Engineer: The target is the N-acetyltransferase GCN5 from Liquorilactobacillus.

Target sequence: MKILIDSVNEWNLKTVMQIEQSSFSTQEAAAPTAMKERQQQLGDTFLGAFAANRLVGFIVGPAISNRYLNDDLFQHVVPNPTATVAPFQAVLSLAVASPYRGQKIGSQLLSALAERATIAGRQGITLTCLPSLISFYQKNGFHDEGIAASQHAGEVWHNLFLPLTD

Starting minibinder sequence: SFADEVIALIRKFFKKNFGYKALKVVFISKTDKGDFMEFKAIIEKNGEIKTPSVYVFLDDEGRPYWLLWMDANQSGSTDLNN

Here is the predicted structure of the unmutated complex.
Amino acid sequence: MKILIDSVNEWNLKTVMQIEQSSFSTQEAAAPTAMKERQQQLGDTFLGAFAANRLVGFIVGPAISNRYLNDDLFQHVVPNPTATVAPFQAVLSLAVASPYRGQKIGSQLLSALAERATIAGRQGITLTCLPSLISFYQKNGFHDEGIAASQHAGEVWHNLFLPLTD
Amino acid sequence: SFADEVIALIRKFFKKNFGYKALKVVFISKTDKGDFMEFKAIIEKNGEIKTPSVYVFLDDEGRPYWLLWMDANQSGSTDLNN
């Protein structure tokens, strides 16, 4: 199956929200207004996986100044600053439609984001994930840096970090 | 108004699918590109009150074609074929 990675536009937002809603709990899933803001502000780091022009997965996140995410990022984002101001590429959401899981599409999305972040001069990719996903991220080169301070959706999260330099 | 037409669709949706009476539906905003409209609803059934956010997605001709609703505990969606 051939997958094309490309930018997500406003016409993809329904499908993004369908994937988001099917991938995360009601308390974790972003609302359409938050996701629209990400699409408008983070176009350069809002990537989709397309199978025959159909969106089947996406990854999105802002560049940030801190190594780790705070809960405000899930509600509000601003345009990506330069790497001097924002050395770390965050991931707020990585999701693949259920029928397409287990085909390395998530890894392709991570790789594409890493490529964009490297070109932009970012030092690493940072995210939080549930304990059940740690092994997936480790297989993609991330290091588990322990329990995060995040209280998003009332869950226990781990900070994961992928170095992009050296 | 167009917002009033969409509110009528929202009221019909909650009544038809769940038996909830919409006590109030307020238009909040429409996105700059017109991809969706946001509403807040107060719905009631047998004394149970819920206050979901409702998002109505518009096609490239501005027609409602998908409805997503969510509150703190649950969500749901439906295609709009009108």
């Amino acid at each position: 199956m051939k997958i094309l990675i490309d930018s997500v536009n406003e016409w993809n937002l329904k499908t993004v929200m369908q994937i988001e809603q099917s991938s995360f709990s009601t308390q974790e899933a972003a609302a359409p207004t938050a996701m629209k803001e990400r699409q408008q502000q983070l176009g350069d780091t809002f990537l989709g996986a397309f199978a025959a022009n159909r969106l089947v997965g996406f990854i999105v996140g802002p560049a940030i100044s801190n190594r780790y995410l705070n809960d405000d990022l899930f509600q509000h984002v601003v345009p990506n600053p330069t790497a001097t101001v924002a050395p770390f590429q965050a991931v707020l959401s990585l999701a693949v439609a259920s029928p397409y899981r287990g085909q390395k599409i998530g890894s392709q999305l991570l790789s594409a984001l890493a490529e964009r972040a490297t070109i932009a001069g970012r030092q690493g990719i940072t995210l939080t994930c549930l304990p059940s996903l740690i092994s997936f991220y480790q297989k993609n080169g991330f290091h588990d840096e322990g329990i995060a301070a995040s209280q998003h959706a009332g869950e226990v999260w781990h900070n994961l970090f992928l170095p992009l330099t050296d | 108004s167009f917002a009033d037409e969409v509110i009528a669709l929202i009221r019909k949706f909650f009544k038809k699918n769940f038996g909830y009476k919409a006590l109030k539906v307020v238009f909040i905003s429409k996105t700059d590109k017109g991809d969706f409209m946001e509403f807040k609803a107060i719905i009631e059934k047998n004394g149970e009150i819920k206050t979901p956010s409702v998002y109505v997605f518009l096609d490239d001709e501005g027609r409602p074609y998908w409805l997503l609703w969510m509150d703190a505990n649950q969500s749901g969606s439906t295609d709009l074929n009108n």

Analyst: The structures and binding outcomes here are all a model's predictions, not measurements.

Engineer: What does p.Phe57Asp, in the binder's fourth strand, do?

Analyst: Predicted affinity decreases sharply. Phe57 rests against the target's Leu13, Lys14 and Pro32, whereas the aspartate variant cannot be placed reliably on the target. A short, charged side chain probably suits this largely nonpolar surface poorly. The starting design remains the template.

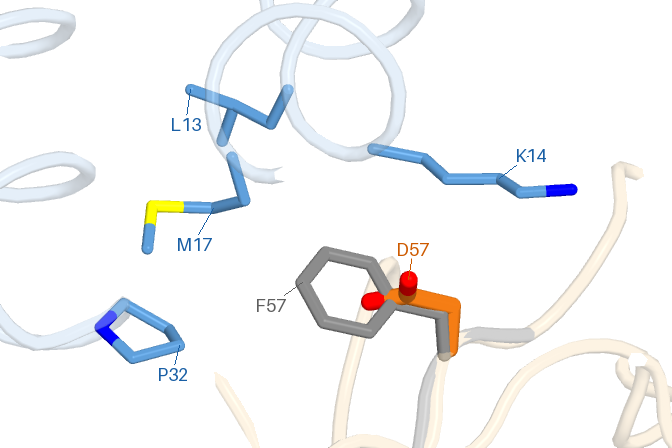
Mutation p.Phe57Asp laid onto the earlier pose, with the old side chain gray, the new one orange, and target residues Leu13, Lys14, Met17 and Pro32 blue. Only one of the repeated predictions is pictured each time, with dashes for its possible hydrogen bonds; a bond that most other predictions lack is treated as absent in the text.

Engineer: And p.Met70Phe, in the fifth strand?

Analyst: Computed binding goes down. Either side chain touches the target's Ala31. Elsewhere, binder Lys33 gains a salt bridge to target Glu10 and binder Ser75 a hydrogen bond to target Thr26, while binder Asp79 loses its salt bridge to target Lys14. The rigid ring may shift how the binder sits, and methionine stays.

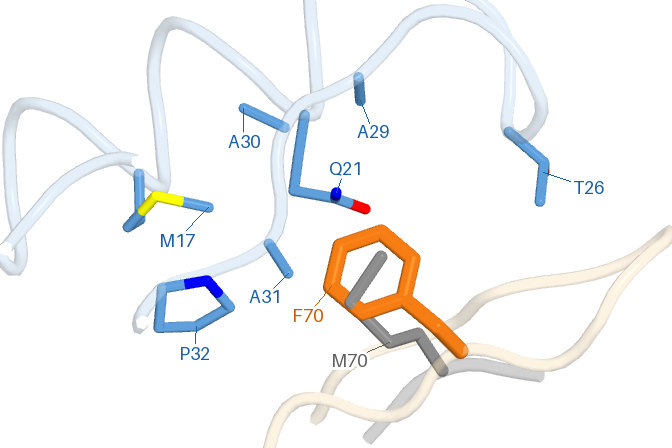
Mutation p.Met70Phe, with target residues including Gln21, Thr26, Ala31 and Pro32.

Engineer: How does the loop mutation p.Asp32Tyr fare?

Analyst: It is predicted to be neutral and is not kept. Aspartate has no steady contact with the target, and tyrosine only grazes its Lys36. Binder Phe57 also reaches target Met17, without evident benefit.

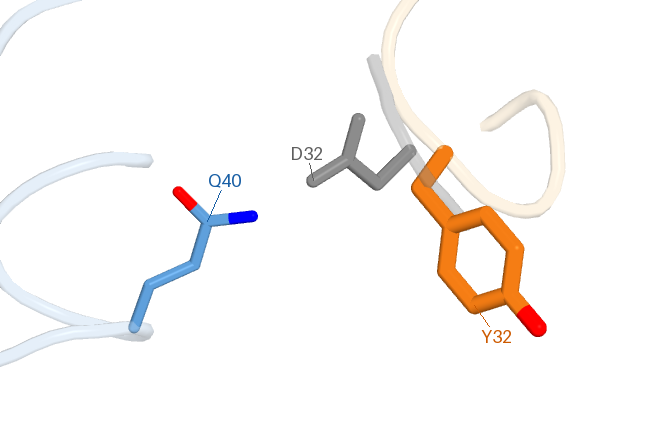
Mutation p.Asp32Tyr, with target Gln40.

Engineer: What about reversing the neighboring charge with p.Lys33Asp?

Analyst: Predicted affinity increases. Lysine only brushes the target's Glu10 and Lys36, but aspartate forms a salt bridge with Lys36, which seems to outweigh having the negative Glu10 nearby. Binder Glu38 also gains a hydrogen bond to target Thr33, and binder Leu68 meets target Met17. This variant becomes the template.

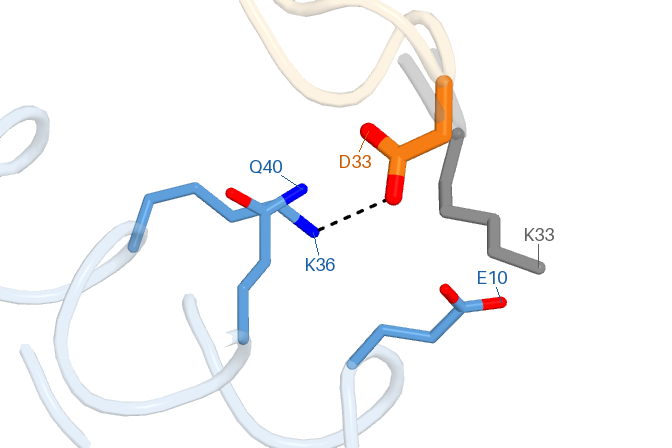
Mutation p.Lys33Asp, with target Glu10, Lys36 and Gln40.

Engineer: What happens with p.Asp35Val in the same loop?

Analyst: Computed binding goes up. Asp35 forms a salt bridge with the target's Lys36 but lies near the like charge of its Glu10. Valine instead nestles against target Glu10, Trp11 and Leu13, so nonpolar contact and less repulsion plausibly repay the lost bridge. Binder Thr31 now touches target Lys36, while binder Glu38 and Asp60 let go of target Thr33 and Trp11, respectively. Val35 joins the template.

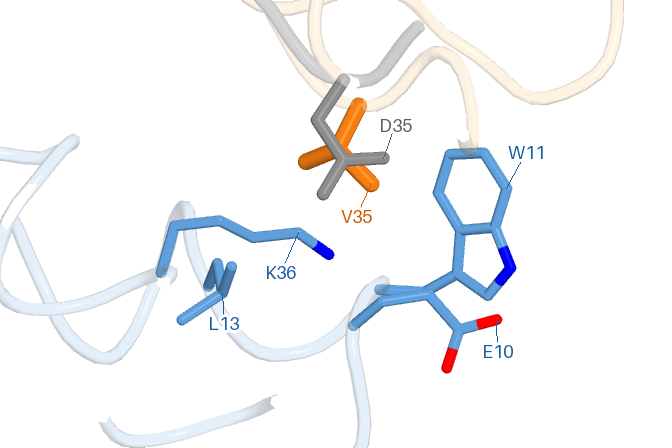
Mutation p.Asp35Val, with target Glu10, Trp11, Leu13 and Lys36.

Engineer: And a larger side chain there, p.Val35Leu?

Analyst: Predicted affinity is about the same. Leucine keeps valine's partners and extends to the target's Lys36, which binder Thr31 stops touching. The site appears to accept either aliphatic residue, and the template retains valine.

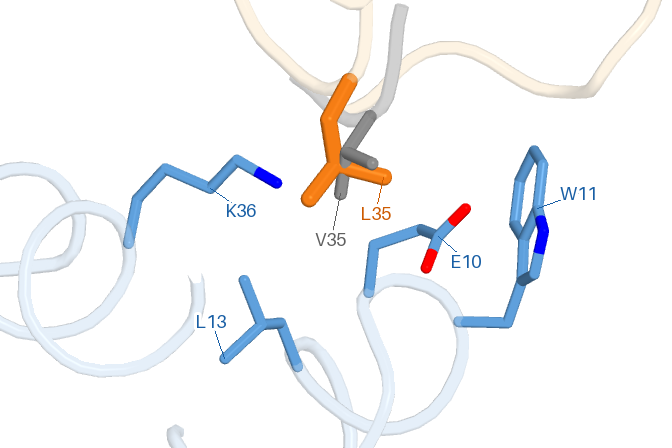
Mutation p.Val35Leu, with target Glu10, Trp11, Leu13 and Lys36.

Engineer: Back in the fourth strand, what does p.Tyr55Glu do?

Analyst: It is predicted to be strongly deleterious. Tyr55 lies against the target's Pro32, and with glutamate no dependable binding arrangement emerges. Aromatic rings pair well with proline, and a carboxylate probably cannot replace that broad face. Tyrosine stays.

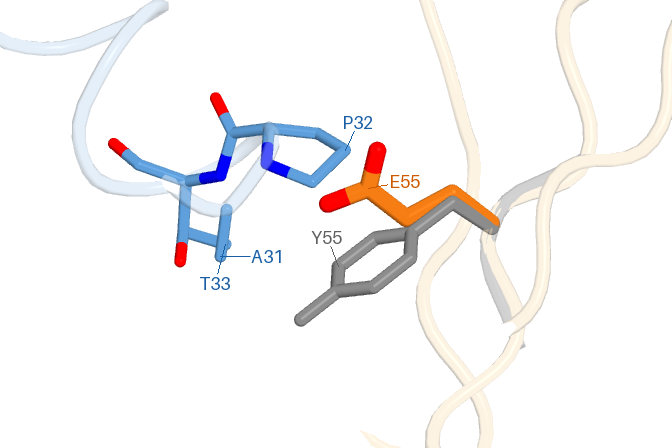
Mutation p.Tyr55Glu laid onto the earlier pose, with target Ala31, Pro32 and Thr33.

Engineer: How about p.Gln74Leu, in the loop after the fifth strand?

Analyst: Computed binding goes down, so glutamine stays. Both residues only skim the target's Thr26, leaving leucine little to bury itself against. Binder Val35 loses touch with target Trp11, but the contacts do not clearly explain the decline.

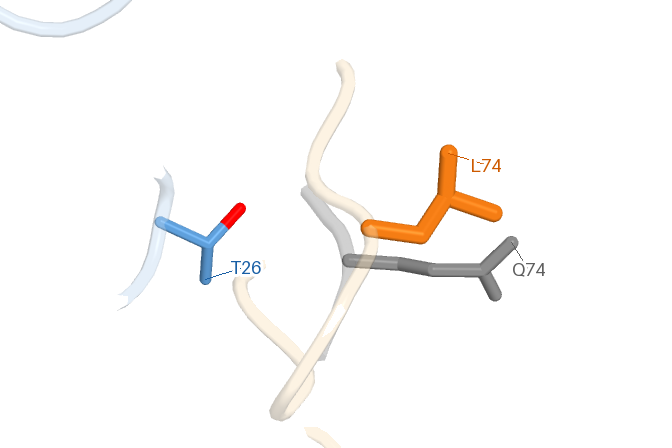
Mutation p.Gln74Leu, with target Thr26.

Engineer: And p.Asp71Leu in that loop?

Analyst: The prediction is neutral, and the template is unchanged. Aspartate and leucine alike hardly reach the target's Thr26, which suggests a peripheral position. Binder Leu68 parts from target Met17 at no apparent cost.

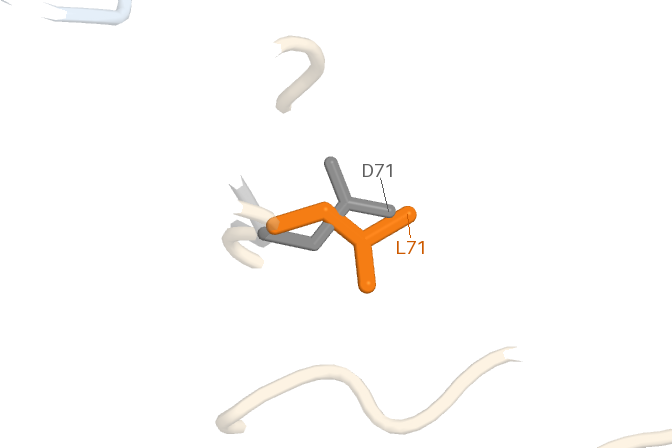
Mutation p.Asp71Leu, with no target residue close enough to be drawn.

Engineer: What comes of p.Met70Leu?

Analyst: Computed binding holds steady, and methionine is retained. Leucine covers the target's Ala31 as methionine does. The salt bridge from binder Asp79 to target Lys14 disappears here too, so that loss alone is unlikely to explain the phenylalanine result. The position may simply prefer an aliphatic chain to a ring.

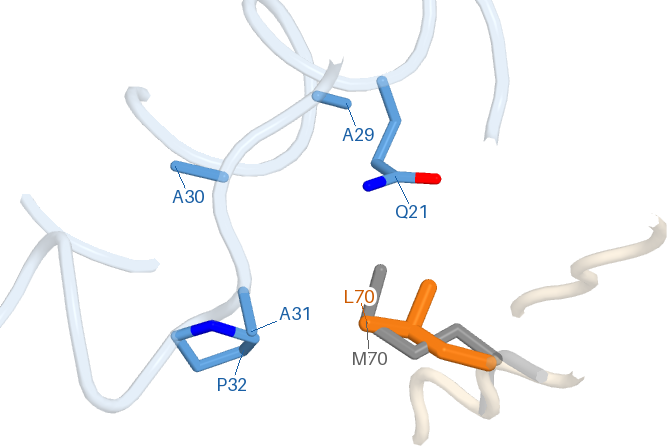
Mutation p.Met70Leu, with target Gln21, Ala29, Ala30, Ala31 and Pro32.

Engineer: What does a positive charge do in p.Val35Lys?

Analyst: Predicted affinity decreases steeply. Lysine still touches the target's Glu10 and Trp11 but loses Leu13, and forms no salt bridge with Glu10. Binder Thr31 leaves target Lys36, and although binder Asp33 moves clear of Glu10's charge, that does not compensate. Both charged residues tried at position 35 miss target Leu13, which suggests that nonpolar contact matters here. Valine stays.

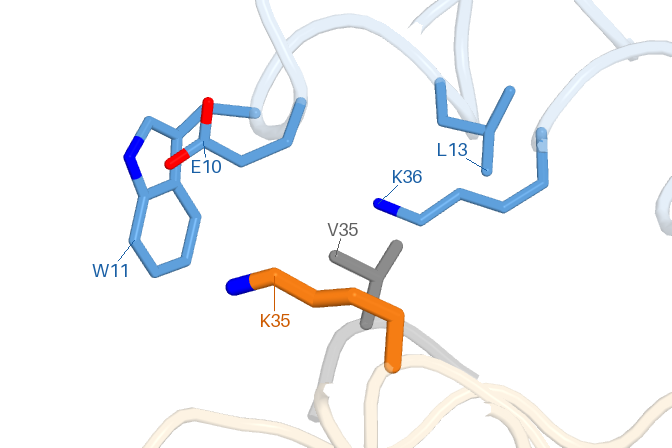
Mutation p.Val35Lys, with target Glu10, Trp11, Leu13 and Lys36.

Engineer: How does p.Tyr65Asp, in the fifth strand, turn out?

Analyst: It is predicted to be beneficial. Tyrosine leans on the target's Lys14, and aspartate keeps that contact while adding a salt bridge, the likely source of the gain. Binder Asp79 gives up its own bridge to that lysine, and target Met17 now meets binder Phe57 in place of Leu68. The template takes Asp65 alongside Asp33 and Val35.

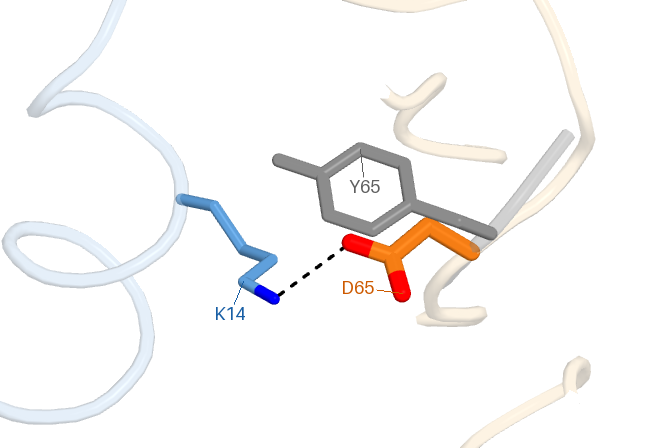
Mutation p.Tyr65Asp, with target Lys14.

Engineer: What about another acidic residue, with p.Phe57Glu?

Analyst: Computed binding goes down heavily. In this template Phe57 spans the target's Lys14, Met17 and Pro32, and the glutamate variant has no trustworthy pose. As with aspartate here, a nearby lysine apparently cannot make up for losing the ring's hydrophobic contact. The mutation is dropped.

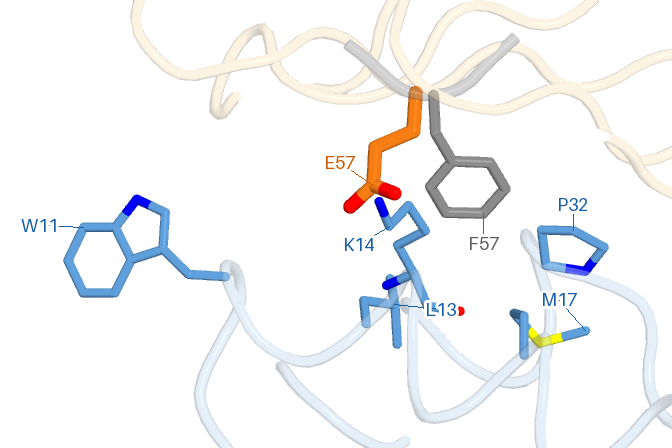
Mutation p.Phe57Glu laid onto the earlier pose, with target Trp11, Leu13, Lys14, Met17 and Pro32.

Engineer: And the loop mutation p.Asp33Ser?

Analyst: Predicted affinity decreases greatly, so aspartate stays. Asp33 touches the target's Glu10 despite their like charges and forms a salt bridge with its Lys36. With serine, the binder's placement becomes uncertain. Losing the bridge is a plausible cause, though an incomplete one, since the starting design docks without it.

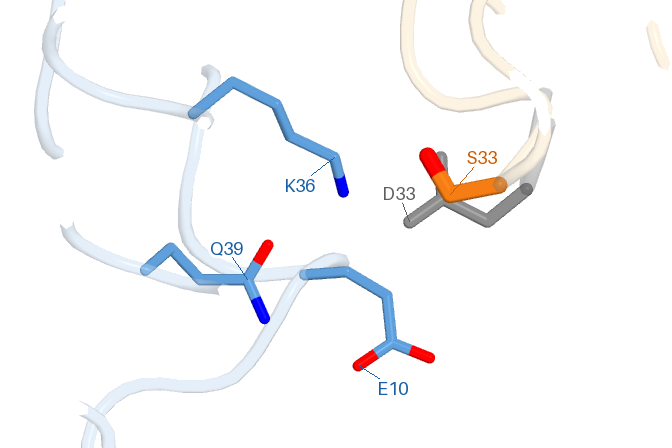
Mutation p.Asp33Ser laid onto the earlier pose, with target Glu10, Lys36 and Gln39.

Engineer: In the second strand, what does p.Phe36Leu do?

Analyst: It is predicted to be neutral. Phenylalanine contacts the target's Leu13, Pro32, Thr33 and Lys36, while leucine keeps only Pro32 and Thr33. Other shifts may compensate: binder Tyr55 reaches target Thr33, binder Asp60 regains target Trp11, and binder Asp33 is no longer near the charge of target Glu10. The template keeps phenylalanine.

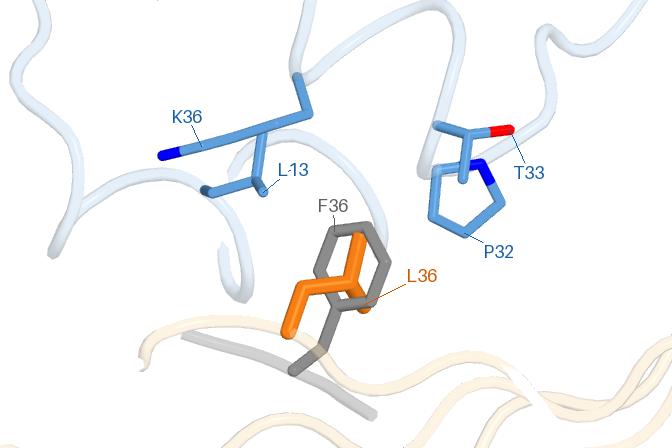
Mutation p.Phe36Leu, with target Leu13, Pro32, Thr33 and Lys36.

Engineer: How does a different aromatic residue fare in p.Phe57Trp?

Analyst: Computed binding goes down. Tryptophan meets the same target residues, Lys14, Met17 and Pro32, but binder Val35 comes away from target Leu13. The larger ring may preserve the hydrophobic contact while nudging that loop aside. Phenylalanine stays.

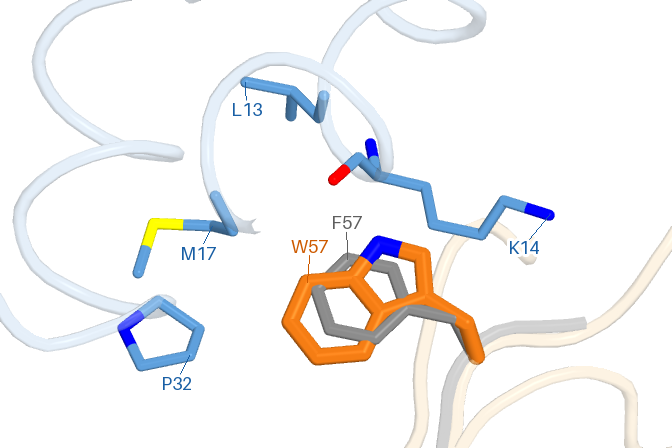
Mutation p.Phe57Trp, with target Leu13, Lys14, Met17 and Pro32.

Engineer: And p.Ala72Met, in the loop after the fifth strand?

Analyst: Predicted affinity hardly moves, and alanine is retained. Both residues hydrogen-bond to the target's Gln27 through their backbone, which probably explains why the side chain matters little. Binder Met70 additionally touches target Pro32.

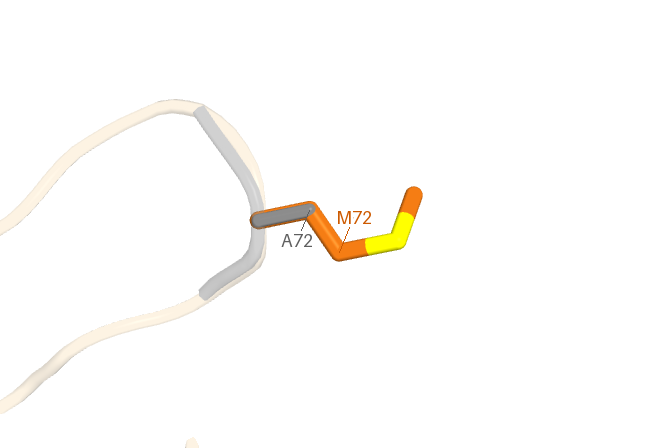
Mutation p.Ala72Met, with no target residue close enough to be drawn.

Engineer: Which design comes out best overall?

Analyst: It is the template carrying p.Lys33Asp, p.Asp35Val and p.Tyr65Asp. Its predicted binding is far better than the starting design's, and its interface is modelled with confidence.

Final sequence: SFADEVIALIRKFFKKNFGYKALKVVFISKTDDGVFMEFKAIIEKNGEIKTPSVYVFLDDEGRPDWLLWMDANQSGSTDLNN

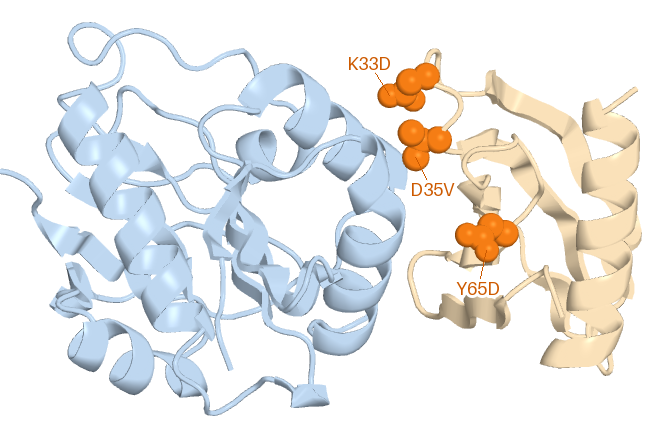
The whole final complex, with the target pale blue, the binder pale orange and the side chains that differ from the start as orange spheres.

Engineer: What does this target want from a binder?

Analyst: The predictions favor a hydrophobic center over the target's Leu13, Met17 and Pro32. On the binder, that means aromatic Tyr55 and Phe57, with phenylalanine or leucine at 36, valine or leucine at 35, and methionine or leucine at 70 beside target Ala31. Binder Trp66 and Leu68 extend the contact along the target's helix from Lys14 to Gln21, and binder Ser75 hydrogen-bonds to that glutamine, though no variant tests these positions.

Around that center, they favor aspartates at binder positions 33 and 65, paired with the target's Lys36 and Lys14, respectively. The mutations tried at binder positions 32, 71 and 72 offer no clear gain. The predictions argue against acidic residues at 55 or 57, either charge at 35, serine or lysine at 33, leucine at 74, and the extra bulk of tryptophan at 57 or phenylalanine at 70.